Researcher: The target is a carrier domain-containing protein from a Bacteroidota bacterium: MKAVDPVEFINHIRELLELEDSVEINLDSKHSDIEEWDSLVVLSFMAMVKEEYGVEIGGEDVRKATTLRHFYELISHKPLVNIEKK

The starting antibody Fv, numbered sequentially along each chain, is: VH: EVQLVESGGGLVQPGGSLRLSCAASGFIFRIYRLHWVRQAPGKGLEWVAGIRIFRGKTYYADSVKGRFTISADTSKNTAYLQMNSLRAEDTAVYYCARDTLPHRFVFDYWGQGTLVTVSS VL: DIQMTQSPSSLSASVGDRVTITCRASQDIGKYVAWYQQKPGKAPKLLISWKGRLESGVPSRFSGSGSGTDFTLTISSLQPEDFATYYCQQYYNPPATFGQGTKVEIK

Co-folded model of the target and the binder:
């Protein structure tokens, strides 16, 4: 539904994690294989997804996803939530 | 609402020290980065220091490295800037700012600023 | 460090005018530019971030464009509340650096 650029999506994750250039990630990467990915990053990721893509995802969505592709596909199909709480 | 409130500014002699505080509210403190950005009277903006709170990773402008230390206390939702060996050129309004996620250094919320004057 | 050179340093304009402020980076920074508005005695306010995104509550008369080294902030029809100083800022690589500012004054 939404046109989410997969290259931009991966770059946003790189920025969120502050990965060094030598670290390679792509849509087939498993978040469990990424050293920098921990429970506090999960909170940061959920906040980023809301701010950057207008989509709310929860801890269950994150727990069920195995690869970054799963997140990409989830974000691409979820409805936008533009109304911010006070 | 997101709020950042700076305090601790004042008049100090060259070579002196001062500690600034930035009290934060309205967001999950530990998942964001906080920064200090300063503005000398009548001048533009200069980024000074930043901290990625939950990692404790710190960043400094070359002009302040070795003299300033940024830190955060998650139990108090407060960031600090310890400024040592102060110089006249450090005179400025110091703003606390939060960056966005994922973009480090895009400052979406700012405090009101606190004035630091370094003068004999 | 990446230098950001803003032009002009100041300008005078009337309400309703189209205003253009430019910013040049000392190296290719892609689209990693942000624009801020600052009124006297106040903190800066983020107007435009990544890829020209207008921040919440910023009027649609503001727009950002550019890529690489040359960037532009445009105010399509200047309003009384727009008289302020504007800053560009790169966030491609640390340290974050700002342009020197452009003061927009009433003609």
């Amino acid at each position: 539904m939404k046109a989410v650029d997969p290259v931009e999506f991966i770059n946003h994750i790189r920025e969120l994690l502050e990965l060094e250039d030598s670290v390679e990630i792509n849509l087939d990467s498993k978040h469990s294989d990424i050293e920098e990915w921990d429970s506090l990053v999960v909170l940061s990721f959920m906040a980023m997804v809301k701010e950057e893509y207008g989509v709310e995802i929860g801890g269950e969505d994150v727990r069920k996803a195995t690869t970054l592709r799963h997140f990409y596909e989830l974000i691409s199909h979820k409805p936008l939530v533009n109304i911010e709480k006070k | 609402e997101v709020q950042l409130v700076e305090s601790g500014g004042g008049l100090v002699q060259p070579g002196g020290s001062l500690r600034l505080s930035c009290a934060a509210s309205g967001f999950i403190f530990r998942i964001y980065r906080l920064h200090w950005v300063r503005q000398a009277p009548g001048k533009g903006l200069e980024w000074v220091a930043g901290i990625r709170i939950f990692r404790g990773k710190t960043y400094y402008a070359d002009s302040v490295k070795g003299r300033f230390t940024i830190s955060a206390d998650t139990s108090k939702n407060t960031a600090y800037l310890q400024m040592n060996s102060l110089r006249a050129e450090d005179t400025a309004v110091y703003y606390c700012a939060r960056d966005t996620l994922p973009h480090r250094f895009v400052f979406d919320y700012w405090g009101q600023g606190t004035l630091v004057t370094v003068s004999s | 460090d990446i230098q950001m050179t803003q032009s002009p340093s100041s300008l005078s304009a009337s309400v309703g005018d189209r205003v253009t402020i430019t910013c040049r980076a000392s190296q290719d920074i892609g689209k990693y530019v942000a624009w801020y508005q600052q009124k006297p005695g106040k903190a800066p306010k983020l107007l435009i971030s990544w890829k020209g995104r207008l921040e919440s509550g910023v009027p649609s008369r503001f727009s950002g464009s550019g890529s690489g080294t040359d960037f532009t902030l445009t105010i399509s029809s200047l309003q009384p509340e727009d008289f302020a100083t504007y800053y560009c800022q790169q966030y491609y690589n640390p340290p974050a650096t700002f342009g020197q500012g452009t003061k927009v004054e009433i003609k």

Modeller: All structures and effects of edits here are inferred from computed predictions of the complex, not measured.

Researcher: What happens with light Tyr32 to Phe? The tyrosine hydrogen-bonds to target Glu15.

Modeller: The mutant is predicted to bind worse than the starting design. Phenylalanine only grazes Glu15, and heavy Lys57 loses its salt bridge to target Glu18. The missing hydroxyl is the likely cause.

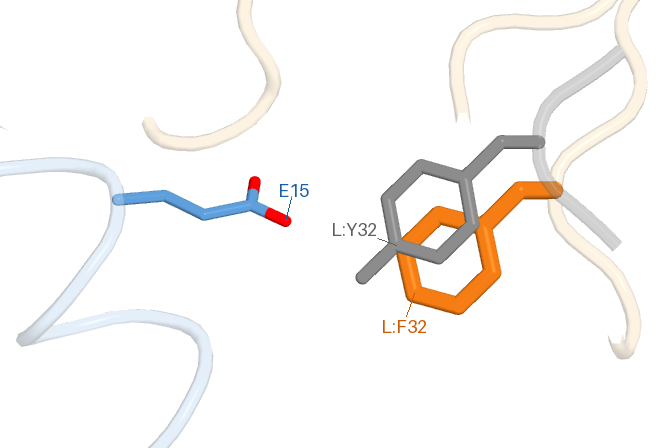
Light Tyr32 to Phe beside target Glu15, with the old side chain gray, the new one orange and the target blue. Dashes in these pictures mark polar contacts in a single prediction; some don't hold up in repeat predictions, and the text doesn't count them.

Researcher: Heavy Leu101 rests against target Leu16, Ser44 and Met48. What about Leu101 to Lys?

Modeller: It is predicted to bind far worse, with no reliable placement on the target. A charged side chain probably suits this largely nonpolar patch poorly.

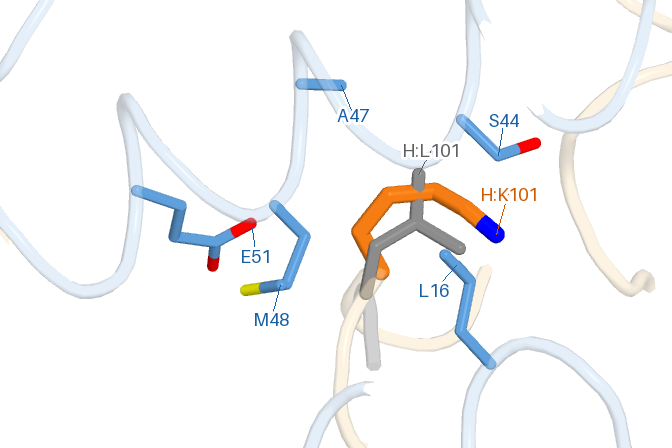
Heavy Leu101 to Lys, with target Leu16, Ser44, Ala47 and Met48.

Researcher: And heavy Pro102 to Ser? The proline touches target His12, Glu15, Leu16, Met48 and Glu52.

Modeller: This mutant is predicted to bind better and becomes the running best. Serine stays against His12 and Met48, hydrogen-bonds to Glu52, and bonds to His12 through its backbone. Heavy Arg98 gains a salt bridge to target Glu51, although heavy His103 and light Tyr32 lose their hydrogen bonds to target Glu15. Serine offers a hydroxyl and a backbone NH that proline lacks, which plausibly suits these polar neighbours.

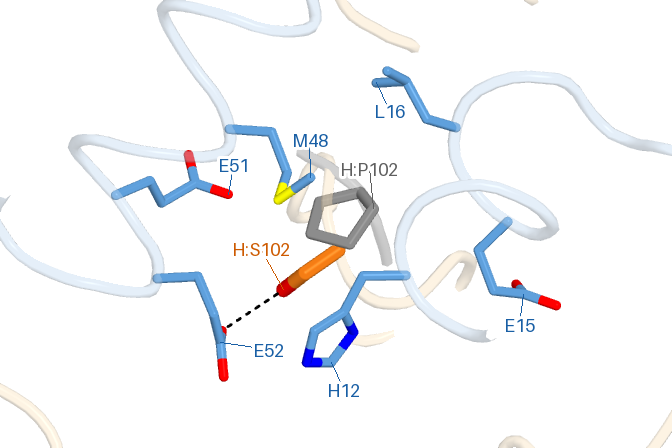
Heavy Pro102 to Ser, with target His12, Glu15, Leu16, Met48 and Glu52.

Researcher: With that serine kept, how about heavy Thr100 to Asp plus heavy His103 to Pro? The threonine has no lasting target contact, while the histidine leans on target His12.

Modeller: The pair is predicted to bind far worse, and no dependable complex emerges. Aspartate may be repelled by the acidic target surface, or proline may distort the loop; their effects cannot be separated.

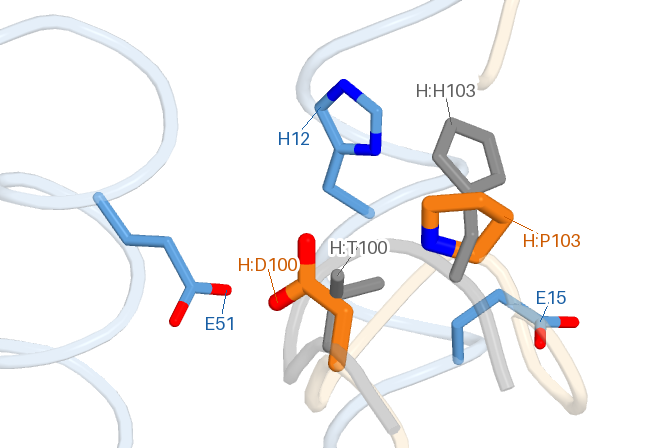
Heavy Thr100 to Asp and His103 to Pro, laid onto the earlier design's pose, with target His12, Glu15 and Glu51.

Researcher: What of heavy Thr100 to Ser with heavy Leu101 to Ile? The leucine now contacts target Leu16, Ala47 and Met48.

Modeller: That mutant is predicted to bind worse than the running best. The new serine just brushes target Glu51. Isoleucine meets target Ser44, Ala47, Met48 and Glu51 but misses Leu16, and heavy Ser102 loses its packing against target His12 and Met48. Isoleucine's different branching may reseat the loop, though either edit could be responsible.

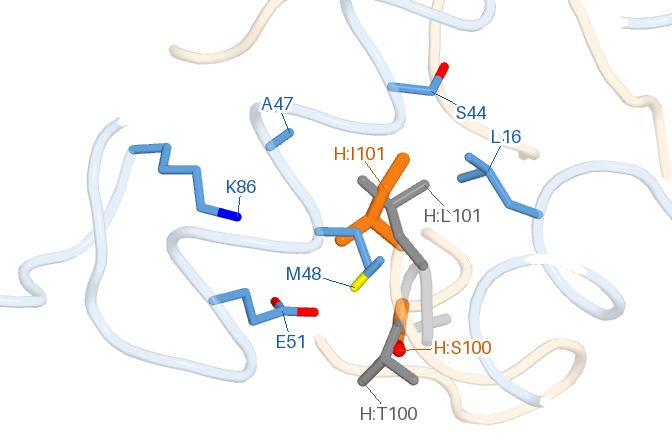
Heavy Thr100 to Ser and Leu101 to Ile, with target Leu16, Ser44, Ala47, Met48 and Glu51.

Researcher: Heavy Ile31 sits against target Leu43 and Ser44. How does Ile31 to Asn fare?

Modeller: It is predicted to bind far worse, leaving the antibody's position uncertain. A polar amide is probably a poor substitute for hydrocarbon against this stretch of helix.

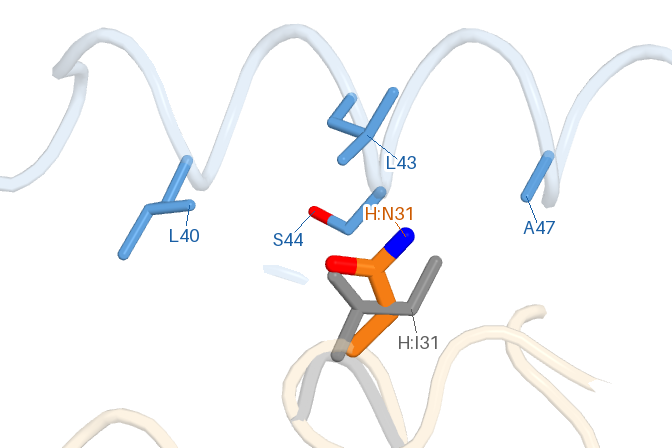
Heavy Ile31 to Asn, laid onto the earlier design's pose, with target Leu40, Leu43, Ser44 and Ala47.

Researcher: Consider heavy Tyr59 to Trp with heavy Arg104 to Ser. The tyrosine hydrogen-bonds to target Glu18, and the arginine forms salt bridges with target Glu15 and Glu18.

Modeller: The combination is predicted to bind far worse. Tryptophan finds no stable contact, and serine bonds only to Glu15. Heavy Arg33 and Lys57 also lose their bridges to target Glu18. Stripping that glutamate of partners probably explains the decline, without singling out either edit.

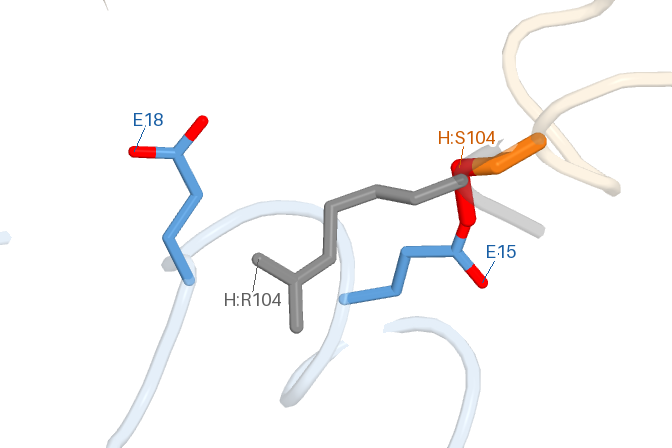
Heavy Arg104 to Ser, with target Glu15 and Glu18.

Researcher: Light Arg53 makes a salt bridge to target Glu52. What does Arg53 to Lys do?

Modeller: Predicted binding is about the same, so the running best keeps arginine. Lysine makes the same bridge, suggesting that positive charge matters more here than shape.

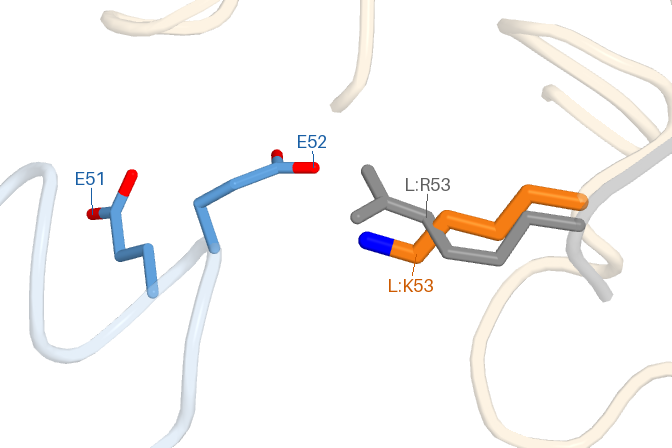
Light Arg53 to Lys, with target Glu51 and Glu52.

Researcher: How about heavy Phe54 to Leu with heavy Ser102 to Asp? The phenylalanine covers target Leu40 and Val41, while the serine engages target His12, Met48 and Glu52.

Modeller: This mutant is predicted to bind far worse and has no trustworthy bound arrangement. A negative charge near target Glu51 and Glu52 is a plausible cause, but neither edit appears alone.

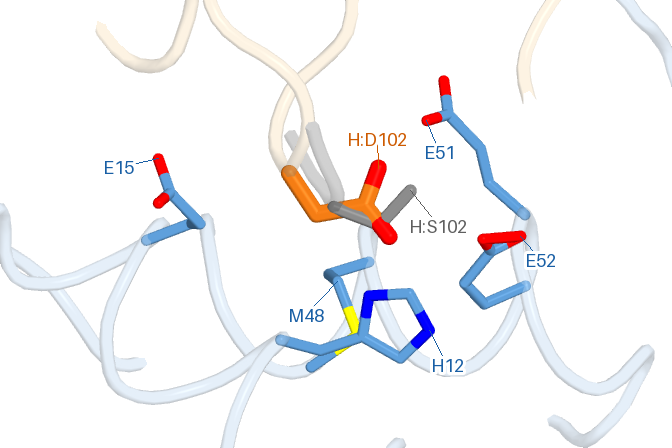
Heavy Ser102 to Asp, with target His12, Met48, Glu51 and Glu52.

Researcher: And heavy Tyr32 to Trp with heavy Ser102 to Ile? This tyrosine only skims target Ala47 and Glu51; the serine hydrogen-bonds to target His12 and Glu52.

Modeller: Together they give a mutant predicted to bind far worse. Tryptophan lies against Glu51, and isoleucine touches target His12, Met48 and Glu52 without serine's hydrogen bonds. Losing those bonds may be costly, as may the added bulk at either site.

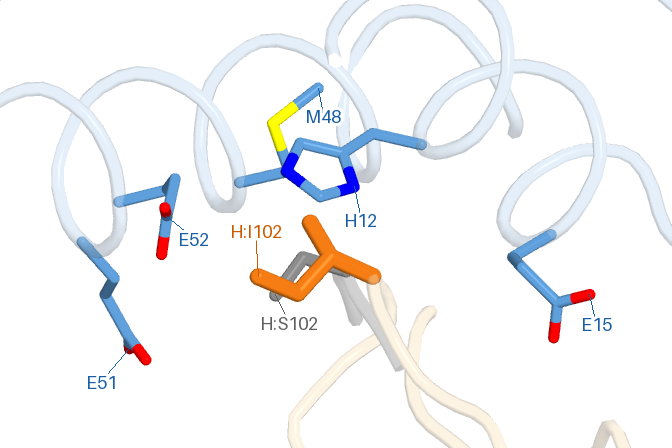
Heavy Ser102 to Ile, with target His12, Met48 and Glu52.

Researcher: What about heavy Arg52 to Phe with heavy Ser102 to Asn? That replaces the same serine, plus an arginine that pairs with target Glu18 and hydrogen-bonds to the backbone of target Leu16 and Leu17.

Modeller: It is predicted to bind far worse, and the complex is too uncertain to assign contacts. Phenylalanine cannot supply arginine's charge or hydrogen bonds, and asparagine may fit poorly in serine's place. Either could account for it.

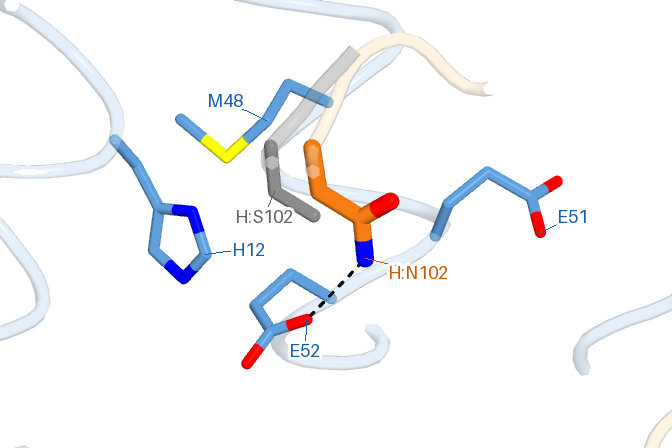
Heavy Ser102 to Asn, with target His12, Met48, Glu51 and Glu52.

Researcher: Take heavy Phe54 to Leu with light Pro94 to Arg. The phenylalanine contacts target Leu40 and Val41, and the proline has no regular partner on the target.

Modeller: The mutant is predicted to bind better, so both edits join the running best. Leucine keeps the same nonpolar contacts, while arginine makes no persistent one. Heavy Arg30 leaves target Leu40, and heavy Lys57 loses its bridge to target Glu18. These contacts do not explain the gain, and neither edit can take the credit. Still, leucine being tolerated here points to aspartate as the problem in its earlier pairing.

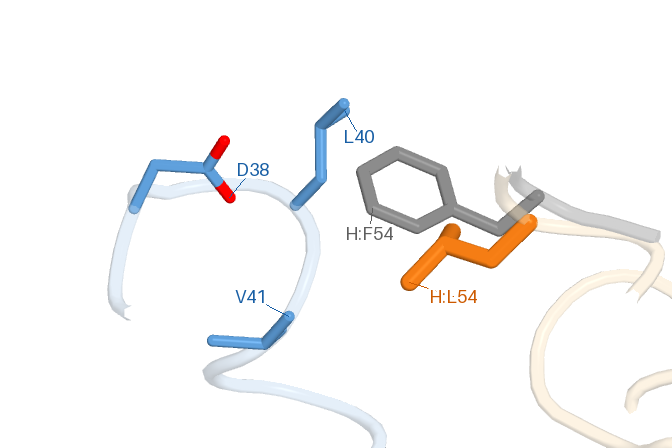
Heavy Phe54 to Leu, with target Asp38, Leu40 and Val41.

Researcher: From there, what do heavy Thr100 to Pro and heavy Phe105 to Leu do? Neither original residue consistently touches the target.

Modeller: They leave predicted binding essentially unchanged and are not kept. Proline grazes target Glu51, leucine has no lasting contact, and heavy His103 comes away from target His12. Both edited positions seem peripheral to the interface.

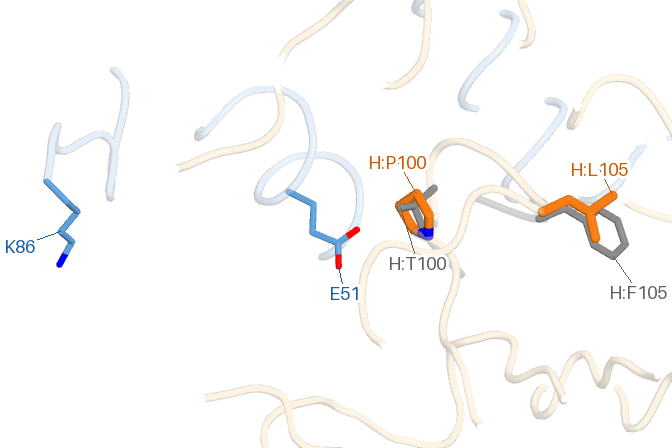
Heavy Thr100 to Pro and Phe105 to Leu, with target Glu51 and Lys86.

Researcher: Heavy Arg104 still bridges target Glu15 and Glu18. What follows from Arg104 to Asp?

Modeller: That mutant is predicted to bind far worse. Aspartate puts a negative charge close to Glu15, the antibody shifts, and heavy Tyr32 loses its hold on target Glu51. Trading attraction for repulsion is the likely reason.

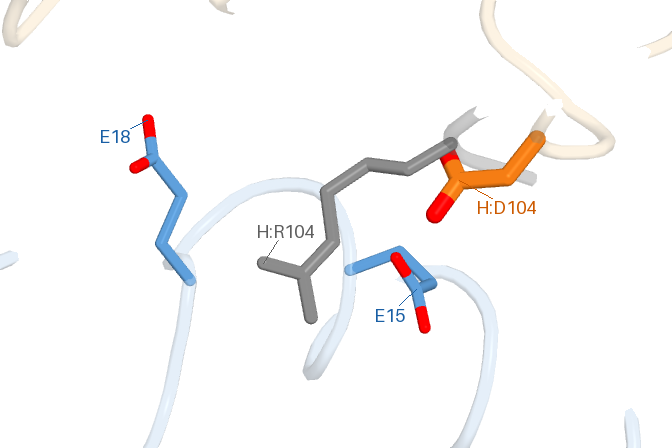
Heavy Arg104 to Asp, with target Glu15 and Glu18.

Researcher: And heavy His103 to Ala with light Val33 to Leu? The histidine rests on target His12; the valine has no sustained target contact.

Modeller: It is predicted to bind about as well, and the running best stands. Alanine hardly reaches target Glu15, leucine finds no steady partner, and light Trp50 gains contact with target Glu52. The histidine's packing appears dispensable, at least in this pairing.

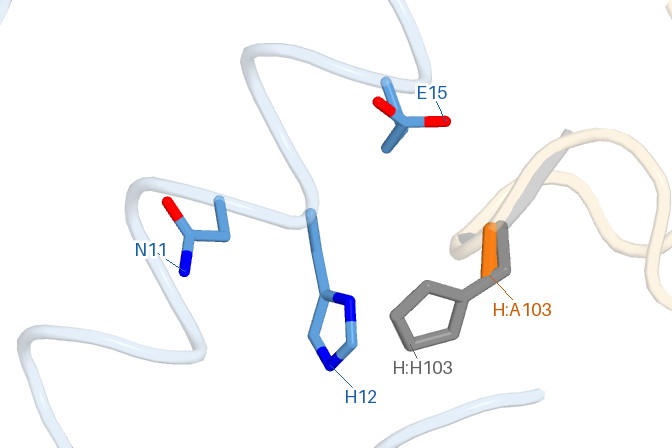
Heavy His103 to Ala, with target Asn11, His12 and Glu15.

Researcher: Heavy Arg33 forms a salt bridge with target Glu18. How does Arg33 to Phe compare?

Modeller: The mutant is predicted to bind far worse. The ring touches Glu18 but cannot balance its charge, and heavy Arg104 loses its bridges to target Glu15 and Glu18. Light Arg94 picks up a bridge to target Glu18, apparently too little to repair the network.

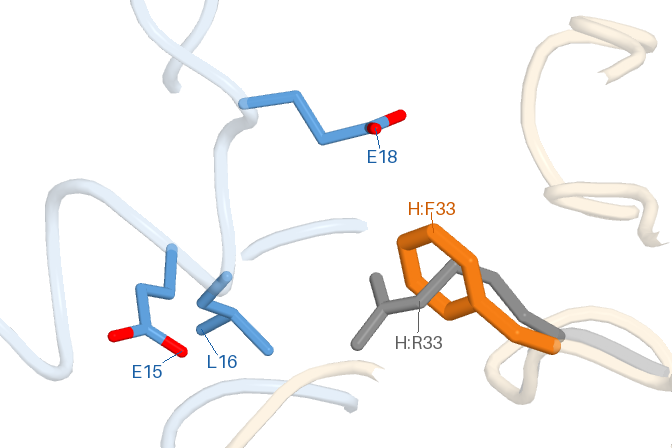
Heavy Arg33 to Phe, with target Glu15, Leu16 and Glu18.

Researcher: Which design comes out best overall?

Modeller: The one carrying heavy Pro102 to Ser, heavy Phe54 to Leu and light Pro94 to Arg, which is predicted to bind far better than the start: VH: EVQLVESGGGLVQPGGSLRLSCAASGFIFRIYRLHWVRQAPGKGLEWVAGIRILRGKTYYADSVKGRFTISADTSKNTAYLQMNSLRAEDTAVYYCARDTLSHRFVFDYWGQGTLVTVSS VL: DIQMTQSPSSLSASVGDRVTITCRASQDIGKYVAWYQQKPGKAPKLLISWKGRLESGVPSRFSGSGSGTDFTLTISSLQPEDFATYYCQQYYNRPATFGQGTKVEIK

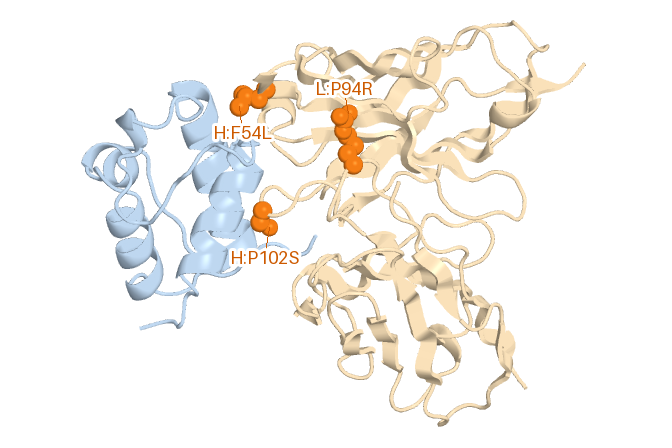
The whole final complex, with the target pale blue, the binder pale orange and side chains that differ from the start as orange spheres.

Researcher: So what does this target want from a binder?

Modeller: The predictions favor positive charges and hydrogen-bond donors facing its acidic residues. Heavy Arg33, Arg52, Tyr59 and Arg104 surround target Glu18, with single edits supporting heavy Arg33 and Arg104 most directly. At light position 53, either arginine or lysine serves target Glu52. Heavy Arg55, heavy Arg98 and light Lys51 add modelled bridges that no edit probes.

They also favor nonpolar side chains on the hydrophobic parts of the helices: heavy Ile31 on target Leu43, heavy Leu54 on target Leu40 and Val41, and heavy Leu101 on target Leu16, Ala47 and Met48. At heavy position 102, they prefer small, hydrogen-bonding serine.

They disfavor removing the arginines around target Glu18, placing acids near the target's glutamates, and putting polar or charged groups at heavy positions 31 and 101. Larger side chains at heavy 102 also look unfavorable, though apart from the original proline that evidence comes only from paired edits.